Client: The target is a bacterial thioredoxin-like fold domain-containing protein, and the starting binder is an antibody Fv made of a VH and a VL.
Target: MIKVTLIRPDGCGHCKAVKNTLEDMKAEYPDIVVEEVDMVTKEGQEMVQKYGIMSSPGILINDEFFSMGGATKDQLKEKFDSLK
Starting design: VH: EVQLVESGGGLVQPGGSLRLSCAASGFTFNNPFMHWVRQAPGKGLEWVASISLRNGRTSYADSVKGRFTISADTSKNTAYLQMNSLRAEDTAVYYCARLDGKRVFIFGLAYWGQGTLVTVSS VL: DIQMTQSPSSLSASVGDRVTITCRASQSIGDDLAWYQQKPGKAPKLLIYSATKLQSGVPSRFSGSRSGTDFTLTISSLQPEDFATYYCQQNYGGPWTFGQGTKVEIK

Modelled complex:
Amino acid sequence: MIKVTLIRPDGCGHCKAVKNTLEDMKAEYPDIVVEEVDMVTKEGQEMVQKYGIMSSPGILINDEFFSMGGATKDQLKEKFDSLK
Amino acid sequence: EVQLVESGGGLVQPGGSLRLSCAASGFTFNNPFMHWVRQAPGKGLEWVASISLRNGRTSYADSVKGRFTISADTSKNTAYLQMNSLRAEDTAVYYCARLDGKRVFIFGLAYWGQGTLVTVSS
Amino acid sequence: DIQMTQSPSSLSASVGDRVTITCRASQSIGDDLAWYQQKPGKAPKLLIYSATKLQSGVPSRFSGSRSGTDFTLTISSLQPEDFATYYCQQNYGGPWTFGQGTKVEIK
């Protein structure tokens, strides 16, 4: 299972782009699970501080910091392949 | 009393180096981020770099990547900006700033230091 | 990068006037916009955060609003101490960017 957590504000355009990319990748990686965490909640703020997130969205893969501000398909593919 | 105090500014030749410091005091430390913002004489504001004091994660403006390094000494509650390969366009007042301690980066920069002037001229 | 286009670059106004300053983002940034006031020789002072929320200690004559990617700072009745330069800033994504500033001068 590949768990992707998006820590994001409402109305996050970069988040939409990342979600679309992840949806397209489900054909090759069918075990992707996407969670979203609202950045303004207590949980979201603790994650922002814990992981040092300074750009929207914060992206975790299997509960480890992966990137912030977005991610390309190639970056995601490289990471997902390393988990196989 | 919440205070941010910058130091380390001065006159330097192009290609030279300087290290700025930002000492923070009076904070409750529920917001771990510190930021550098600069302002060229007669010009607007430009974000430069940020660091998390909690885990050391950094972020840089494209204009300074590869030349500037932000770091921190958490035992002194101090952030540093090492500026290498300085150029004339780096001439500015450099401010350190922090968000309101209630929430991270969805709020504005509520706390600012007095600024320290860096002049890069031949 | 997200560009913040601020207008006007300067304006002249009298004490008591209603003043409006606008800022347009080059893409959607939600409500992740702040407004600052800066007087000569001083650091910026935060006025408005999250597009519409008044920072503690800031007079209620200051307000912010948003319509899509257009943001407005309003001073409902200009006071002598409000003559300054005003900046908007998006803090949605890195690099964080500021508008070029609006200088408010006494007429």
């Amino acid at each position: 299972m590949i768990k992707v957590t998006l820590i994001r504000p409402d109305g996050c355009g970069h988040c939409k782009a990342v979600k679309n990319t992840l949806e397209d990748m489900k054909a090759e990686y069918p075990d992707i699970v996407v969670e979203e965490v609202d950045m303004v909640t207590k949980e979201g703020q603790e994650m922002v501080q814990k992981y040092g997130i300074m750009s929207s969205p914060g992206i975790l893969i299997n509960d480890e910091f992966f990137s912030m501000g977005g991610a390309t398909k190639d970056q995601l593919k490289e990471k997902f392949d390393s988990l196989k | 009393e919440v205070q941010l105090v910058e130091s380390g500014g001065g006159l330097v030749q192009p290609g030279g180096s300087l290290r700025l410091s930002c000492a923070a005091s009076g904070f409750t430390f529920n917001n771990p981020f510190m930021h550098w913002v600069r302002q060229a004489p007669g010009k607007g504001l430009e974000w430069v770099a940020s660091i998390s004091l909690r885990n050391g994660r950094t972020s840089y403006a494209d204009s300074v990547k590869g030349r500037f390094t932000i770091s921190a000494d958490t035992s002194k509650n101090t952030a540093y900006l090492q500026m290498n390969s300085l150029r004339a366009e780096d001439t500015a007042v450099y401010y350190c700033a922090r968000l309101d301690g209630k929430r991270v980066f969805i709020f504005g920069l509520a706390y600012w230091g007095q600024g320290t002037l860096v002049t890069v001229s031949s | 990068d997200i560009q913040m286009t601020q207008s006007p670059s300067s304006l002249s106004a009298s004490v008591g006037d209603r003043v409006t300053i606008t800022c347009r983002a080059s893409q959607s940034i939600g409500d992740d916009l702040a407004w600052y006031q800066q007087k000569p020789g001083k650091a910026p002072k935060l006025l408005i955060y999250s597009a519409t929320k008044l920072q503690s200690g800031v007079p209620s004559r200051f307000s912010g609003s948003r319509s899509g990617t257009d943001f407005t700072l309003t001073i409902s009745s200009l006071q002598p101490e409000d003559f300054a330069t005003y900046y908007c800033q998006q803090n949605y994504g890195g690099p964080w960017t500021f508008g070029q500033g609006t200088k408010v001068e006494i007429k």
How does this design sit on the target?

Consultant: Both structures and outcomes here are computed, not measured: each predicted change in binding reflects how a structure prediction model rates the interface of that variant. Residues are numbered sequentially along each chain.

In the model, VH covers most of the site. In CDR-H1, the backbone of Asn30 hydrogen-bonds to target Gln49, Pro32 packs against the same residue, and Phe33 lies on target Val48, Gly52 and Met54. In CDR-H2, Arg54 forms a salt bridge with target Glu46, while Asn55 and Arg57 hydrogen-bond to the target's backbone around Tyr51. VL contributes through CDR-L3, where Tyr92 reaches target Cys12, Gly13 and His14, and the backbone of Gly94 bonds to target Ser55.

Client: Take VH Asn55 to Thr, in CDR-H2. Is this mutation likely to be harmful to binding?

Consultant: No, it is predicted to be beneficial, by a large margin, and this design becomes the incumbent. Asn55 hydrogen-bonds to the backbone of target Lys50 and Tyr51; Thr55 gives that up and packs on Tyr51 instead. In CDR-H3, the backbone of Lys102 now bonds to target Gln49, and Val104 and Ile106 reach target Met39. The gain may owe more to these new CDR-H3 contacts than to position 55 itself.

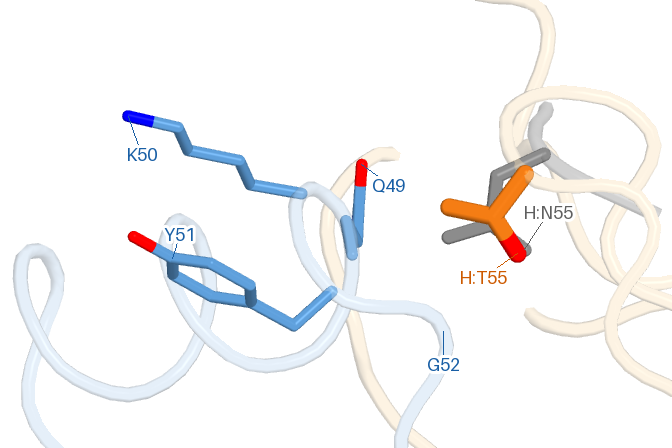
VH Asn55 to Thr, with the old side chain in gray, the new one in orange and target residues Gln49, Lys50, Tyr51 and Gly52 in blue. Only one of the repeated predictions is pictured each time, with dashes for its possible hydrogen bonds; the text goes by what most predictions agree on, which may be fewer bonds.

Client: Next, VH Ser59 to Val, also in CDR-H2. Does this variant enhance binding to the target?

Consultant: No, it is predicted to reduce binding, and the incumbent stays. Ser59 packs on target Met54, and so does Val59. A greasier side chain beside a methionine looks reasonable on paper, but the contacts don't explain the loss.

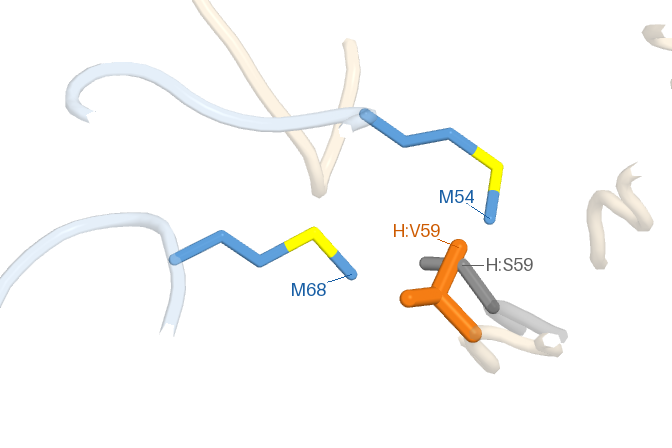
VH Ser59 to Val, shown with target residues Met54 and Met68.

Client: What about VH Lys102 to Arg, in CDR-H3? Does it undermine what the incumbent already does well?

Consultant: Yes, the model expects it to undermine it badly, so the incumbent stays. The backbone of Lys102 hydrogen-bonds to target Gln49; Arg102 has no steady contact with the target. Other contacts shift too: Val104 trades target Val48 for Val40, Arg57 loses Met68 and Ser59 loses Met54. New contacts from VH Arg54 to Gln49 and VL Gln27 to His14 don't make up for this. Both side chains are positively charged, so charge is unlikely to be the reason; the bulkier arginine may disturb the loop.

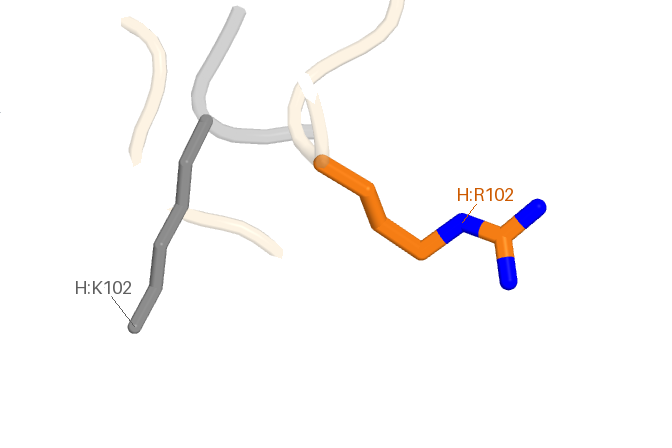
VH Lys102 to Arg, with the old binder laid onto the new pose and no target residue close enough to be drawn.

Client: And VH Ser52 to His, in CDR-H2? In which direction does it push binding?

Consultant: Downward, and far, by prediction; the incumbent stays. Ser52 only grazes target Gln49 and Gly52. His52 makes more contact, with a side-chain hydrogen bond to the backbone of Gln49 and packing on Gly52. Meanwhile its neighbors lose ground: Arg54 comes off target Lys50 and Thr55 off Tyr51. The larger ring probably crowds a spot that suits a small residue.

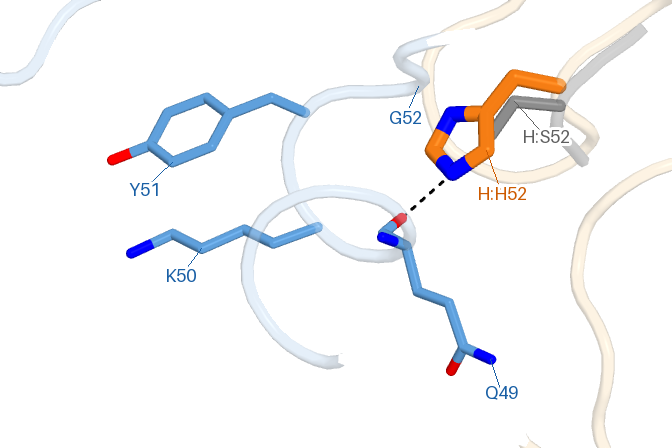
VH Ser52 to His, shown with target residues Gln49, Lys50, Tyr51 and Gly52.

Client: Now three VL mutations together: Asp31 to Tyr in CDR-L1, with Tyr92 to Ala and Gly94 to Thr in CDR-L3. How do they change affinity for the target?

Consultant: They probably raise it, on the model's reckoning, and this design becomes the incumbent. Asp31 has no steady contact, and Tyr31 just brushes target Asp10. Tyr92 packs on target Cys12 and hydrogen-bonds to the backbone of Gly13; Ala92 drops both but keeps its backbone bonding to Ser56. Gly94 lightly touches target Met54 and Ser55, whereas the backbone of Thr94 bonds to Ser55. Elsewhere, VL Gln27 bonds to target His14, VL Ser28 to the backbone of Gly11, and VH Thr55 packs on Gly52. As the three arrive together, none can be credited alone.

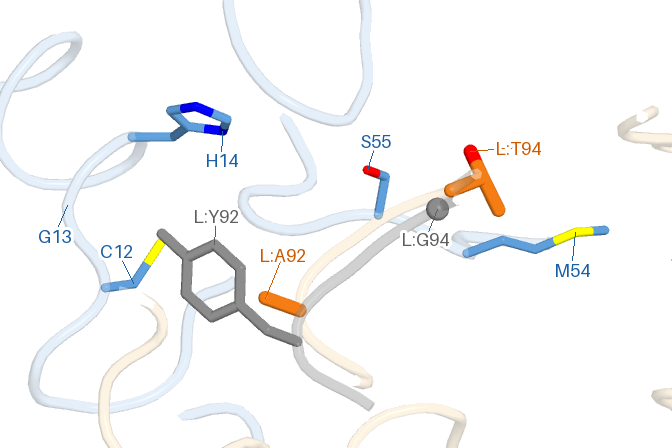
VL Tyr92 to Ala and Gly94 to Thr, shown with target residues Cys12, Gly13, His14, Met54 and Ser55.

Client: Back to CDR-H3, with VH Phe105 to Ser. Is that likely to be harmful?

Consultant: Yes, it is predicted to be very harmful, and the incumbent stays. Phe105 packs on a broad patch of the target: Met39, Val48, Ile53, Met54, Ser55 and Ser56. Ser105 barely grazes Gln45. Val104 gains a backbone hydrogen bond to Gln45 but loses Met39. The likely reason is that a small polar side chain can't fill a largely greasy patch.

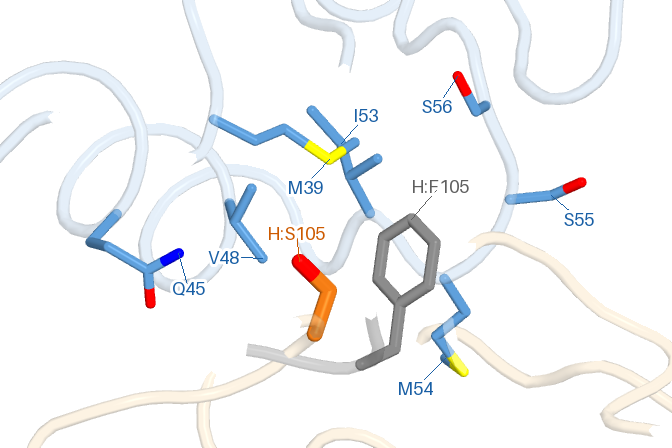
VH Phe105 to Ser, shown with target residues Met39, Gln45, Val48, Ile53, Met54, Ser55 and Ser56.

Client: Then VH Phe105 to Gly. Does this variant enhance binding?

Consultant: No, it is predicted to reduce binding severely, so the incumbent stays. Gly105 keeps only a faint touch on target Val48 and Ile53. The Lys102 backbone bond to Gln49 also goes, as does Val104's packing on Met39, though Val104 picks up contacts with Gln45 and Gln49. With no side chain, glycine presumably leaves the patch uncovered.

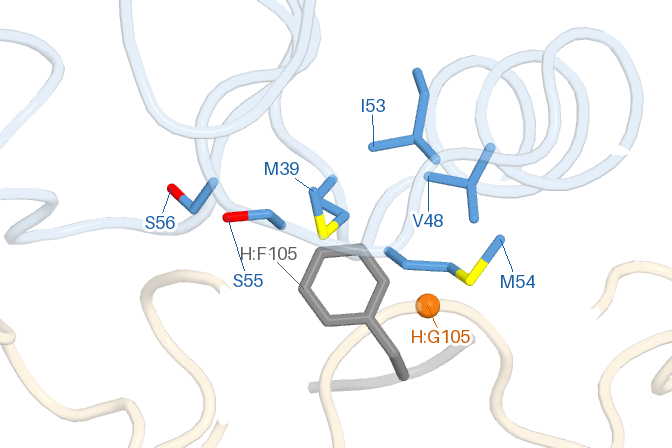
VH Phe105 to Gly, shown with target residues Met39, Val48, Ile53, Met54, Ser55 and Ser56.

Client: On VL, consider Gly93 to Arg in CDR-L3. Does it undermine what the incumbent does well?

Consultant: No, it is predicted to build on it, and this design becomes the incumbent. Gly93 only skims target Ser55 and Ser56. Arg93 packs on target His14, and its side chain hydrogen-bonds to the backbone of Gly69. The bond from VL Gln27 to His14 is lost. The gain probably comes from a side chain covering surface that glycine leaves open.

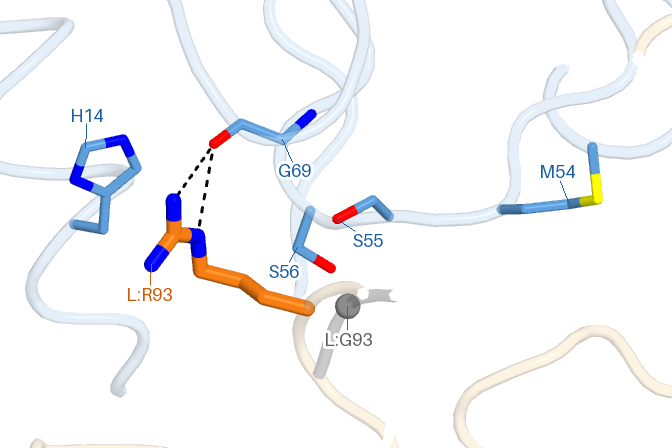
VL Gly93 to Arg, shown with target residues His14, Met54, Ser55, Ser56 and Gly69.

Client: And VL Asp32 to Met, in CDR-L1? Which way does it push binding?

Consultant: Nowhere, by prediction; it stays about level, and the incumbent is kept. Asp32 packs on target Pro9, and Met32 does the same while adding Cys12. VH Val104 lets go of target Met39, which may offset that extra contact.

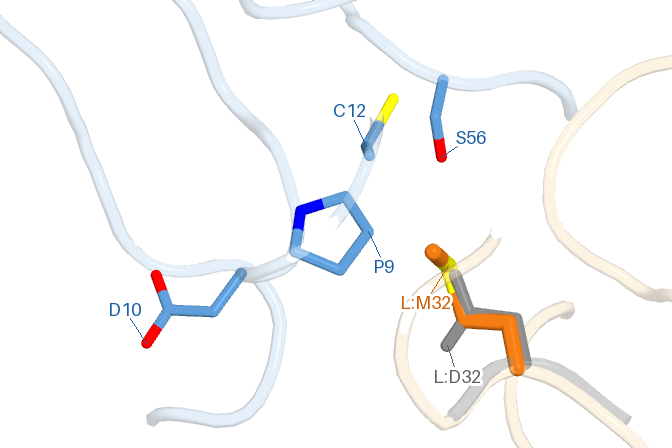
VL Asp32 to Met, shown with target residues Pro9, Asp10, Cys12 and Ser56.

Client: Another set of three: VH Pro32 to Ala in CDR-H1, VH Gly108 to Ala in CDR-H3 and VL Arg93 to Leu in CDR-L3. How do they change affinity?

Consultant: They probably lower it, according to the model, so the incumbent stays. Pro32 packs on target Gln49, and Ala32 loses that contact. Position 108 has no steady contact before or after. Leu93 still packs on target His14 and also on Gly69, without arginine's hydrogen bond. The Lys102 backbone bond to Gln49 disappears, while Phe105 spreads onto Val40 and Gln45. This design can't say which mutation is to blame.

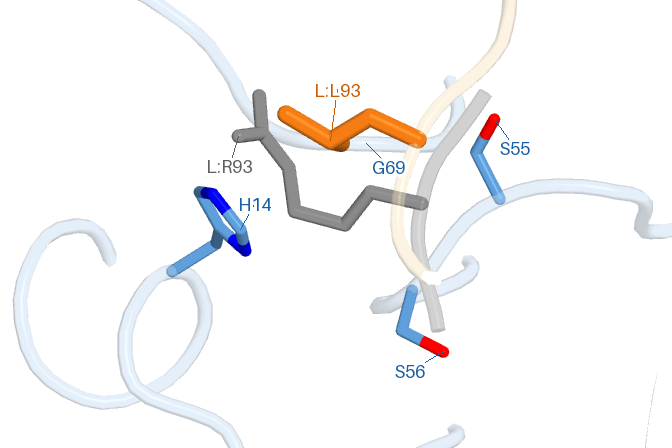
VL Arg93 to Leu from the three-mutation design, shown with target residues His14, Ser55, Ser56 and Gly69.

Client: So test VL Arg93 to Leu alone. Is it likely to be harmful?

Consultant: No, it is predicted to be neutral, and the incumbent stays. Leu93 again packs on target His14 and Gly69 in place of arginine's packing and hydrogen bond. Packing appears to make up for the lost polar contact, so this mutation alone doesn't account for the drop in the set of three.

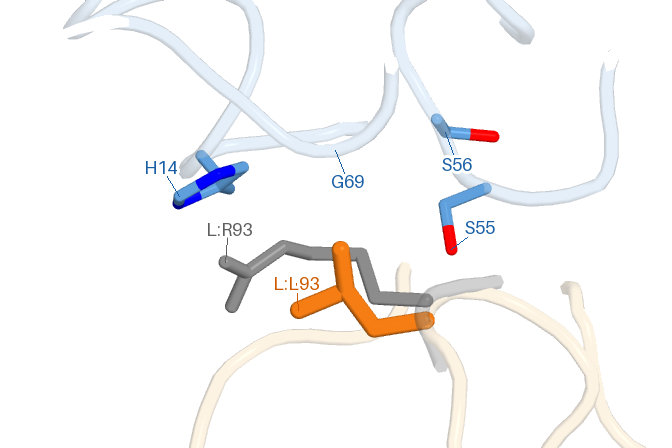
VL Arg93 to Leu on its own, shown with target residues His14, Ser55, Ser56 and Gly69.

Client: VH Ile106 to Phe, in CDR-H3: does it enhance binding?

Consultant: No, it is predicted to reduce binding, and the incumbent stays. Ile106 packs on target Met39; Phe106 finds no steady contact, and Val104 leaves Met39 as well. On VL, Gly30 loses its backbone bond with target Gly11, and Thr94 swaps a hydrogen bond to Ser55 for packing on Met54. Phenylalanine is probably too big for this spot.

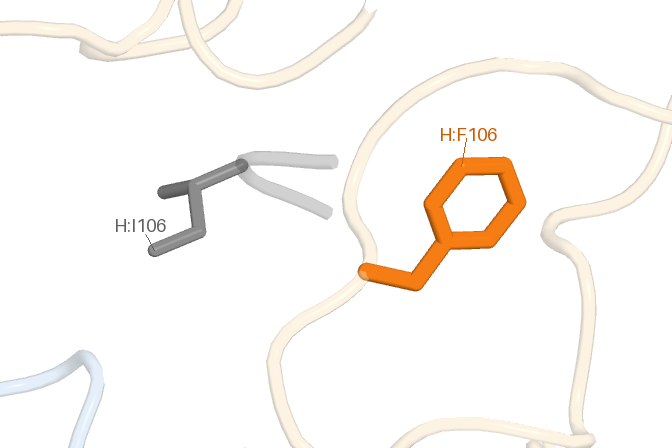
VH Ile106 to Phe, with the old binder laid onto the new pose and no target residue close enough to be drawn.

Client: Now VH Gly108 to Ala by itself. Does it undermine the incumbent's strengths?

Consultant: Yes, severely, by prediction, so the incumbent stays. Neither residue touches the target steadily, yet the rest of the loop changes: Lys102 loses its backbone bond to Gln49, and Val104 loses Met39 and Val48. Phe107 gains Ile53 and Met54, and the backbone of Asn30 gains Gln49, without rescuing the score. Even one added methyl may disturb how the loop settles.

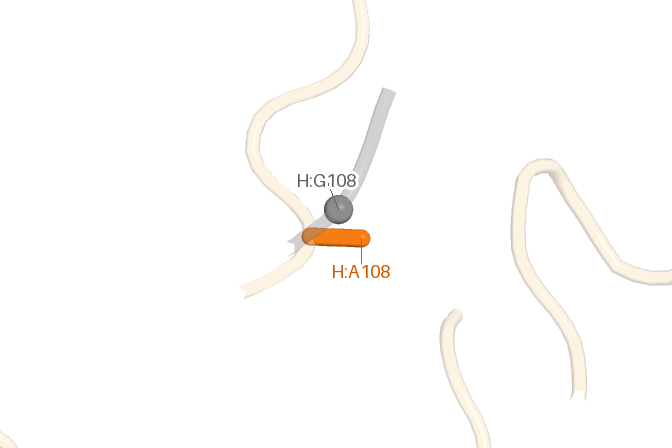
VH Gly108 to Ala, with no target residue close enough to be drawn.

Client: Returning to VH Phe105, this time to Ala. Which direction?

Consultant: Downward, and steeply, in the model; the incumbent stays. Ala105 makes no steady contact with the target. Arg57 loses Met68, Ser59 loses Met54, and the Lys102 backbone bond to Gln49 goes too. Alanine is nonpolar but small, which suggests that size matters here as well as greasiness.

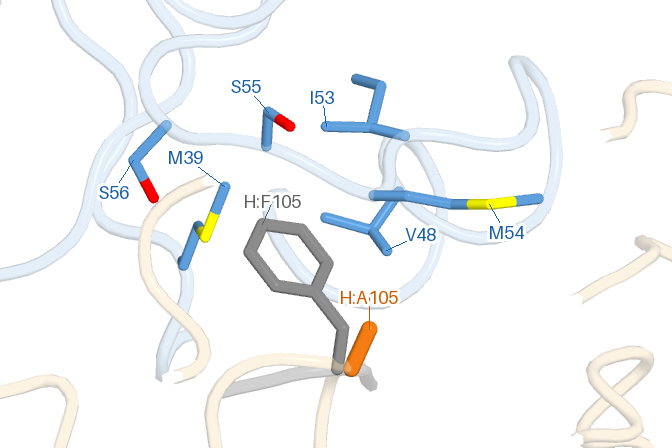
VH Phe105 to Ala, shown with target residues Met39, Val48, Ile53, Met54, Ser55 and Ser56.

Client: VH Asn30 to Ser, in CDR-H1: how does it change affinity?

Consultant: It probably leaves it unchanged, as modelled, and the incumbent stays. Asn30 has no steady target contact in the incumbent, and neither does Ser30, so little is at stake.

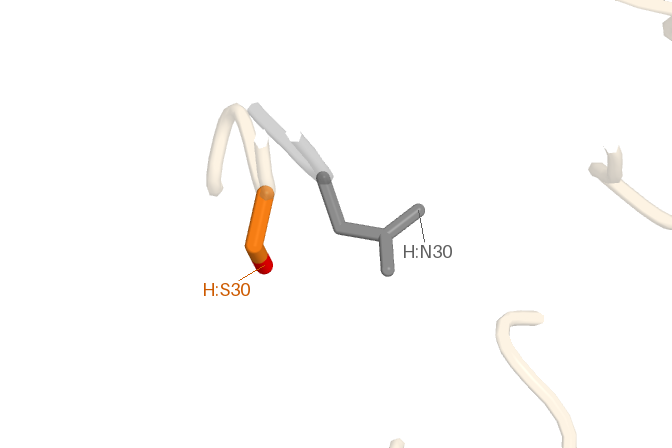
VH Asn30 to Ser, with no target residue close enough to be drawn.

Client: One more combination: VH Arg57 to Val in CDR-H2, VL Asp32 to Glu in CDR-L1 and VL Ala92 to Val in CDR-L3. Harmful?

Consultant: No, the set is predicted to be neutral, and the incumbent stays. Arg57 hydrogen-bonds to the backbone of target Tyr51 and packs on Met54, Phe65 and Met68; Val57 keeps only Met54 and adds Gly52. Glu32 stays on Pro9. Val92 keeps the backbone bonding to Ser56 and adds packing on Pro9 and Cys12. Gains on VL may be masking a loss at Arg57, but the set can't settle that.

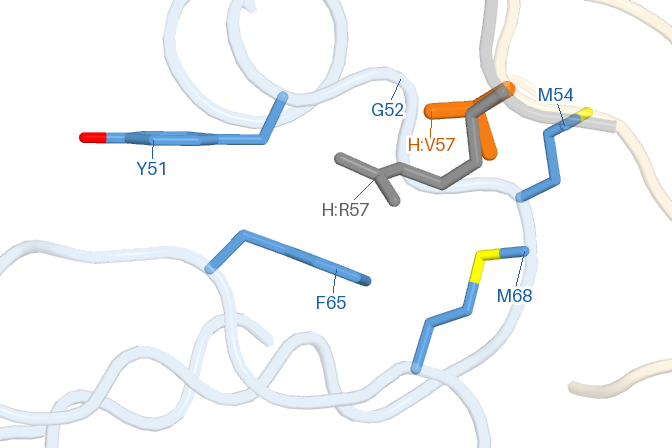
VH Arg57 to Val, shown with target residues Tyr51, Gly52, Met54, Phe65 and Met68.

Client: Which design stands as the overall best?

Consultant: The incumbent carrying VH Asn55 to Thr and VL Asp31 to Tyr, Tyr92 to Ala, Gly93 to Arg and Gly94 to Thr. It is predicted to bind far better than the starting design, though whether it really binds is unknown.
Final design: VH: EVQLVESGGGLVQPGGSLRLSCAASGFTFNNPFMHWVRQAPGKGLEWVASISLRTGRTSYADSVKGRFTISADTSKNTAYLQMNSLRAEDTAVYYCARLDGKRVFIFGLAYWGQGTLVTVSS VL: DIQMTQSPSSLSASVGDRVTITCRASQSIGYDLAWYQQKPGKAPKLLIYSATKLQSGVPSRFSGSRSGTDFTLTISSLQPEDFATYYCQQNARTPWTFGQGTKVEIK

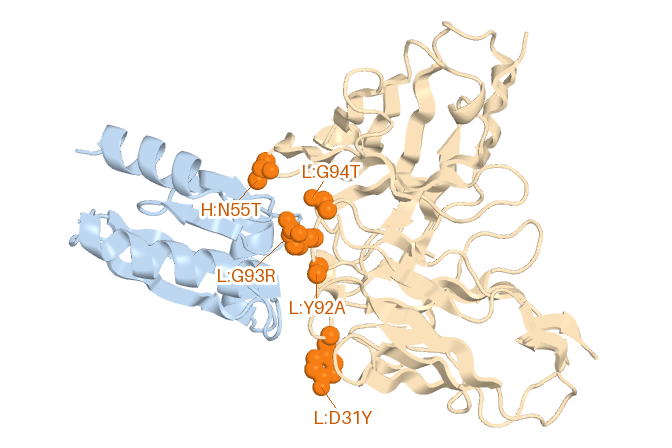
The whole final complex, with the target in pale blue, the binder in pale orange and the side chains that differ from the start as orange spheres.

Client: What does this target want from a binder?

Consultant: Above all, the predictions favor a large aromatic side chain at VH 105, covering the target's patch from Met39 to Ser56; serine, glycine and alanine all fail there. Around it, they favor keeping Lys102, Ile106 and Gly108 as they are, since even modest swaps disturb CDR-H3. In CDR-H2, they favor threonine at 55 and small serines at 52 and 59, and they warn against bulk at 52.

On VL, position 93 wants a side chain that reaches His14 and Gly69; arginine and leucine do about equally well, so charge seems optional. The changes at 31, 92 and 94 help as a set, with no single one proven. VH Asn30 and VL Asp32 look tolerant of the swaps tried alone, while VH Pro32 and Arg57 remain open questions, having been changed only in combinations.